Mutating a nanobody against ribosomal protein bS6

The target was small ribosomal subunit protein bS6 from an unclassified Candidatus Omnitrophota bacterium: MKTENYEAMFIIKPDLEAGEKKKAIDLISDAITKDGGSIKDSAEWGKHRLAYKIKRFNDGLYILTHFNMPKDKVDKIKKIYNLNENILKTLIIIDENVTPSPQKTI

The starting binder was a nanobody, numbered here sequentially along its chain: QVQLVESGGSLVQPGGSLRLSCAASGRTFGIYVMGWFRQAPGKEREFVAAILPRFGLTNYADSAKGRFTLSRDNTKNTVYLQMNSLKPDDTAVYYCAARSSPSRIFTEADFDYWGQGTQVTVSS

The site lay mainly on the target's strands, where Met9, Trp45, Tyr62 and Leu64 offered hydrophobic surface and Glu7, Asp41, His48 and His66 offered polar groups, with Asp95 and Asn97 nearby. All structures and outcomes here were computed, not measured, and real binding may differ. Each mutant was built on the current lead, initially the starting nanobody.

1. The Tyr32Arg + Leu52Phe mutant was predicted to bind less strongly than the starting nanobody. In CDR1, Tyr32 had touched target Glu7, His66 and Asn97 and hydrogen-bonded to Asp95; in CDR2, Leu52 had rested against target Trp45 and Leu64. The mutant could not be placed reliably, and either mutation could have been responsible.

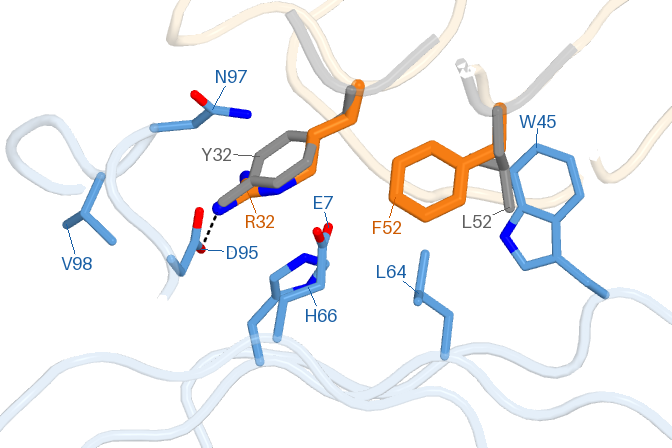
Tyr32Arg + Leu52Phe near target Glu7, Trp45, Leu64 and Asp95, with old side chains gray, new ones orange and target residues blue. Each close-up shows one of several predicted models, with close polar atoms joined by dashes; only those that persist from model to model count as bonds in the text.

2. Introducing Phe29Ser left the predicted grip about the same. This CDR1 phenylalanine had only grazed target Glu96 and Asn97, and serine made no lasting contact. Binder Arg54 also lost its salt bridge to target Asp95, at no apparent cost. The lead stayed.

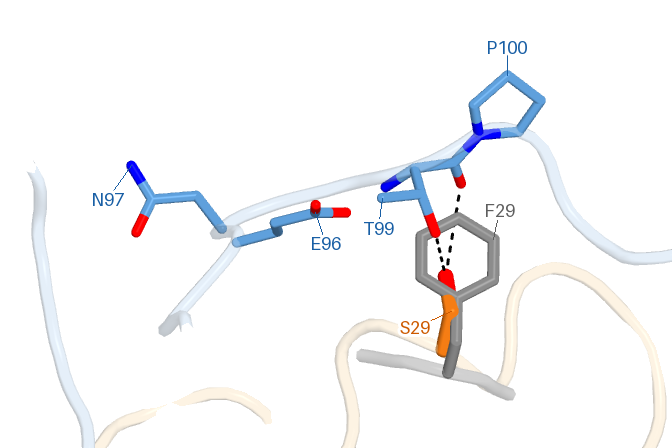
Phe29Ser near target Glu96 and Asn97.

3. With Phe55Ile + Asn59Val, both in CDR2, modelled recognition was poorer. Phe55 had covered target Glu7, Met9, Leu64, Leu91 and Ile93, while Asn59 had met Trp45. No dependable binding mode emerged. Smaller, branched isoleucine may have covered that patch badly, though valine could also have been at fault.

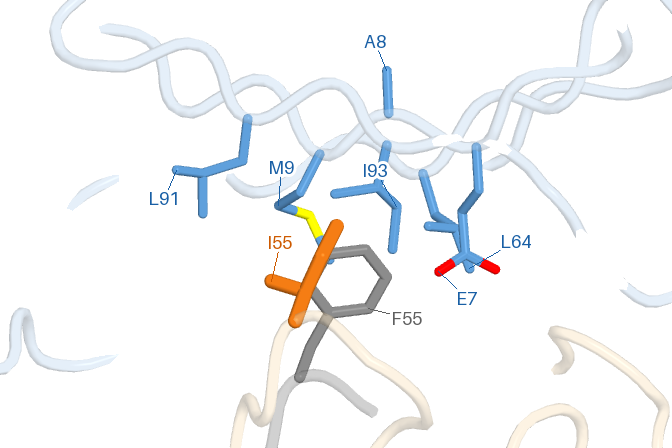
Phe55Ile near target Glu7, Met9, Leu64 and Ile93.

4. Leu52Phe + Phe106Lys was expected to bind more weakly than the current lead. Both original side chains, from CDR2 and CDR3, had leaned on target Trp45, and the mutant's placement was uncertain. Adding bulk at one position and charge at the other plausibly disturbed this hydrophobic cluster.

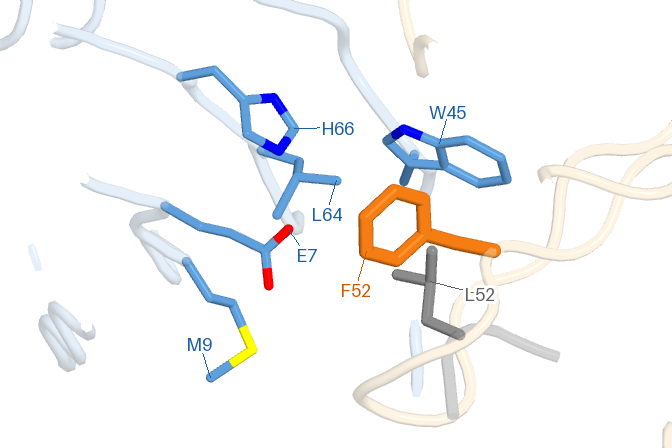
Leu52Phe near target Trp45 and Leu64.

5. Grafting Arg104Pro into CDR3 improved the predicted grip, giving a new lead. Arginine had lain against target Trp45; proline touched both Ala43 and Trp45. Binder Val33 also reached Trp45, and the Pro102 backbone hydrogen-bonded to it. Proline restricts the backbone and may have settled the loop in this setting.

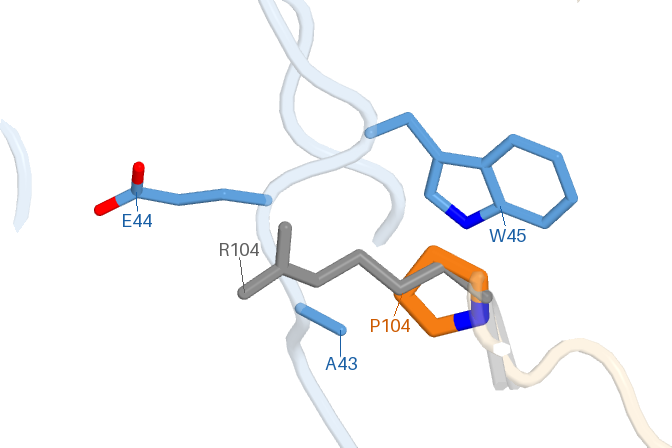
Arg104Pro near target Ala43, Glu44 and Trp45.

6. In the CDR2 mutant Phe55Tyr + Thr58Ala, computed recognition was better, and both mutations were kept. Tyr55 touched fewer hydrophobic residues but retained target Met9 and Leu64 and hydrogen-bonded to Glu7. Position 58 lost its backbone hydrogen bond to target His48, while binder Asn59 gained a bond to that histidine. The Tyr32–Glu7, Arg54–Asp95 and Pro102–Trp45 binder–target links lapsed. Tyrosine's hydroxyl suits an acidic neighbour, but its contribution was not isolated.

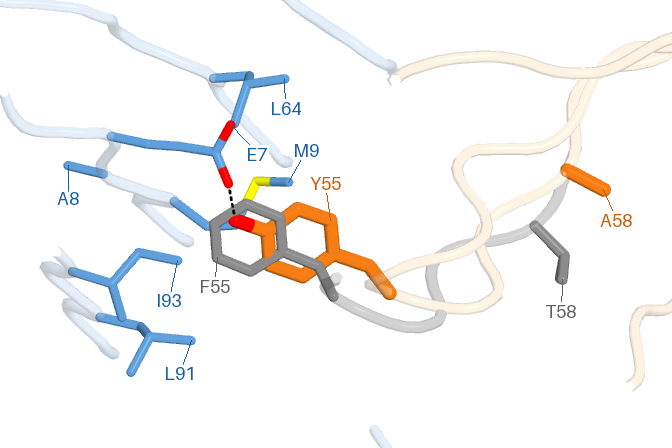
Phe55Tyr + Thr58Ala, with target Glu7, Met9 and Leu64.

7. The reversion Pro104Arg was predicted to bind more strongly than the current lead and replaced it. Proline had contacted target Ala43 and Trp45; arginine lay along Glu44 and Trp45 and hydrogen-bonded to the Trp45 backbone. The preferred residue here apparently depended on the rest of the binder, whose CDR2 had since changed.

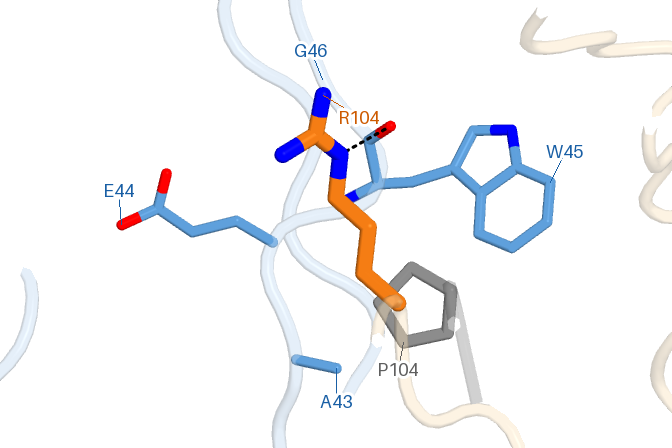
Pro104Arg near target Ala43, Glu44 and Trp45.

8. Adding Phe29Ser to this lead left the expected grip essentially unchanged, and it was not kept. Both residues hydrogen-bonded to target Asn97 through the binder's backbone, an interaction that needs no particular side chain.

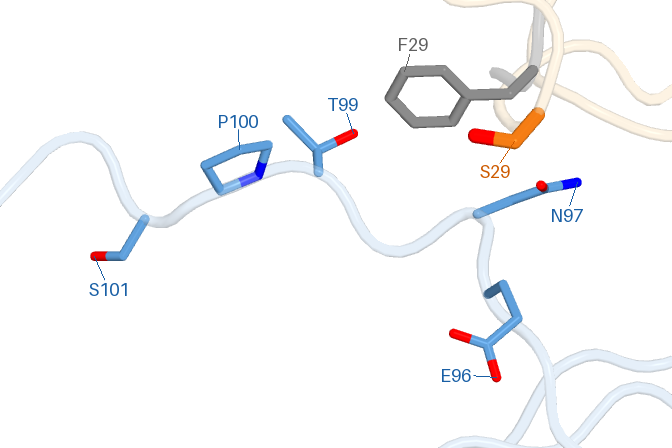
Phe29Ser near target Glu96, Asn97 and Thr99.

9. With Tyr32Leu + Ser101Thr, modelled recognition improved, and the pair was carried forward. Tyr32 had touched target His66 and Asn97 and bonded to Asp95; leucine instead met Leu64, a natural hydrophobic partner. Position 101 in CDR3 had no stable contact before or after. Leucine therefore seemed the likelier contributor, though threonine could have influenced loop shape.

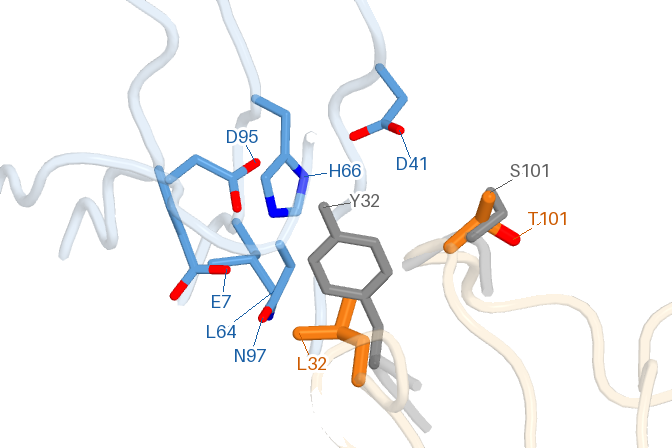
Tyr32Leu + Ser101Thr, with target Leu64, His66, Asp95 and Asn97.

10. The Phe29His mutant was predicted to bind about as strongly as the current lead, which stood. The backbone hydrogen bond to target Asn97 gave way to a glancing contact, suggesting that this part of the interface contributed little.

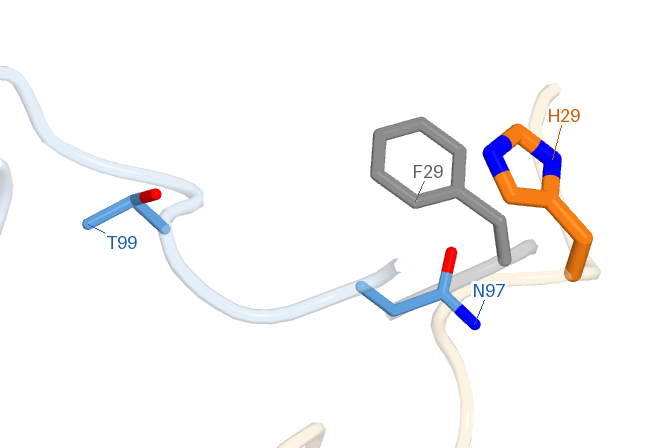
Phe29His near target Asn97 and Thr99.

11. Grafting Ser103Asn + Arg104Gly into CDR3 made no clear difference to the computed grip and was not retained. Position 103 skimmed target Ala43 and Trp45 either way. Arg104 by now only brushed Ala43 and Glu44, as did glycine, which also grazed Trp45. There was apparently little to lose.

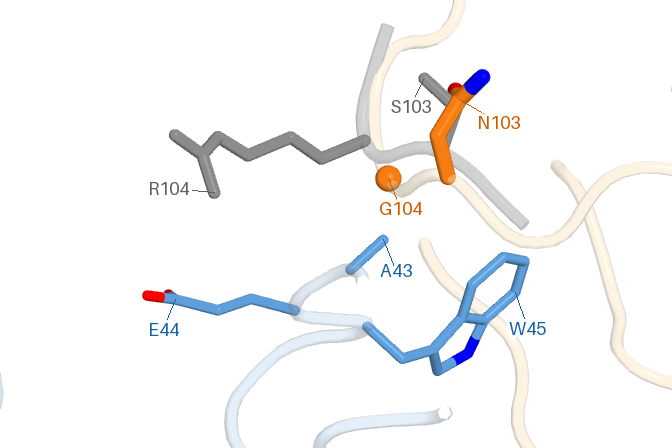
Ser103Asn + Arg104Gly near target Ala43, Glu44 and Trp45.

12. In the CDR3 mutant Arg99Lys + Ile105Lys, predicted recognition was intact, and the lead stayed. Arg99 had just reached target Trp45 and Ile105 had no regular partner. Neither lysine engaged the target consistently, which probably explained the tolerance.

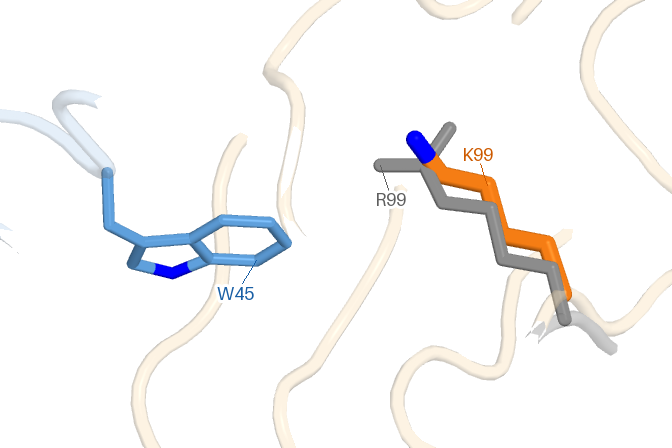
Arg99Lys near target Trp45.

13. Phe29Ser + Pro102Gly was expected to bind about as well as the current lead and was set aside. Position 29 lost its bond to target Asn97. In CDR3, Pro102 had contacted target Asp41, Ala43, Leu64 and His66, whereas glycine only skimmed Asp41. The binder shifted: Val33 and Phe106 left target Trp45, and Tyr55 left target Leu64. Perhaps in compensation, Ser103 bonded to target Asp41 and Ile105 met target Trp45.

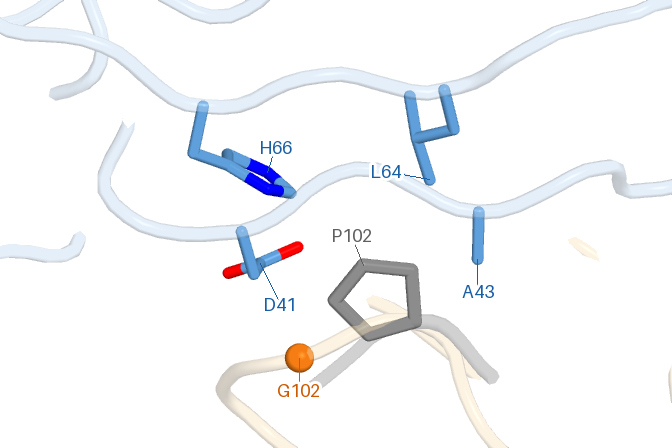
Pro102Gly near target Asp41, Ala43, Leu64 and His66.

14. Introducing Leu52Ser + Arg54Lys into CDR2 greatly loosened the predicted grip. Leu52 had bridged target Trp45 and Leu64, while Arg54 had formed a salt bridge with Glu7 and rested on Ile93. The mutant had no credible placement. Serine offers little hydrophobic surface, and lysine keeps the charge but lacks arginine's flat, multi-bonding tip; either could have mattered.

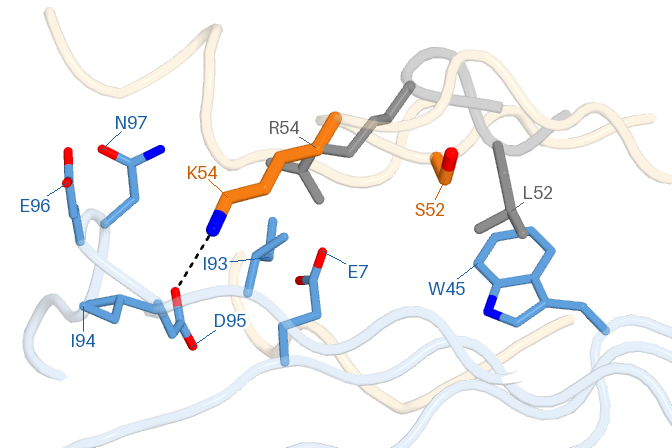
Leu52Ser + Arg54Lys near target Glu7, Trp45 and Ile93.

15. With Pro102Asn + Arg104Pro, computed recognition was better, making this the lead. Asn102 preserved proline's contacts with target Asp41, Leu64 and His66 and added hydrogen bonds to Asp41, Trp45 and the Leu64 backbone. Position 104 remained marginal beside target Ala43 and Glu44, while binder Leu57 and Asn59 lost their links to Trp45. An amide both donates and accepts hydrogen bonds, making asparagine a plausible source of the gain, although it was never tested alone.

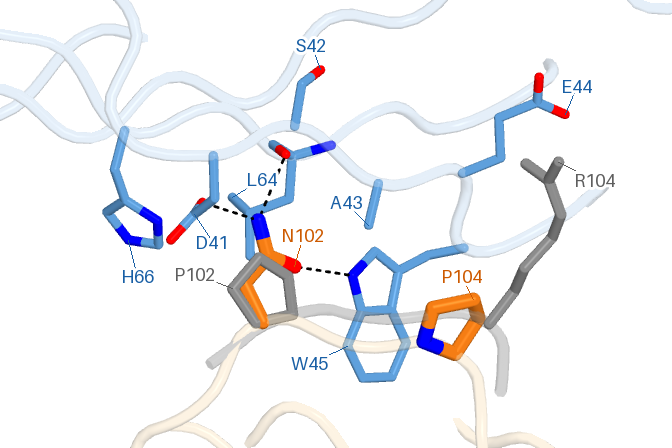
Pro102Asn + Arg104Pro near target Asp41, Trp45, Leu64 and His66.

16. The Leu52Phe + Arg99Asn mutant was predicted to bind far less strongly than the current lead and could not be positioned reliably. Leu52 had touched target Trp45 and Leu64, whereas Arg99 had only grazed Trp45. Every mutant containing Phe52 fared worse, suggesting that the ring fitted poorly, though it always came with another mutation.

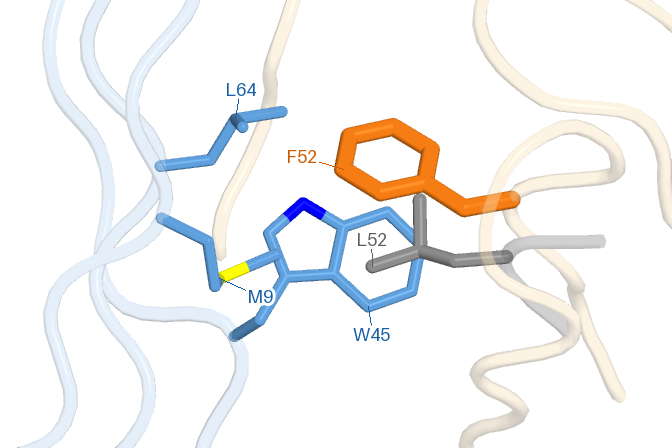
Leu52Phe near target Met9, Trp45 and Leu64.

The best design was mutant 15, carrying Tyr32Leu + Phe55Tyr + Thr58Ala + Ser101Thr + Pro102Asn + Arg104Pro. It had a confidently modelled interface and was predicted to bind far better than the starting nanobody.

Its sequence was: QVQLVESGGSLVQPGGSLRLSCAASGRTFGILVMGWFRQAPGKEREFVAAILPRYGLANYADSAKGRFTLSRDNTKNTVYLQMNSLKPDDTAVYYCAARSTNSPIFTEADFDYWGQGTQVTVSS

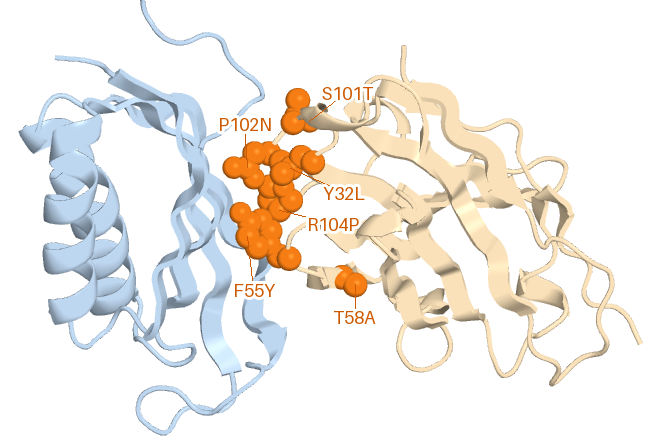
The final complex, with the target pale blue, the binder pale orange and side chains differing from the start as orange spheres.

For this target, the predictions favored a hydrophobic centre bordered by polar partners. Binder Leu52 spanned target Trp45 and Leu64, with Val33 and Phe106 on the tryptophan and Leu32 on the leucine. Binder Arg54 and Tyr55 engaged target Glu7 by charge and hydrogen bonding while covering Ile93 and Met9, respectively. Binder Leu57 lay against target His48 and Tyr62, Asn59 bonded to His48, and Asn102 supplied a small amide near target Asp41, Trp45 and Leu64. Binder positions 29, 99, 103 and 105 tolerated some variation, while the preference at 104 depended on context.

The predictions argued most consistently against replacing Leu52 with a bulky ring, and also against a small polar residue there. Arg32, Lys54, Ile55, Val59, Asn99 and Lys106 in the binder deserved caution too, although each appeared only in a paired mutation.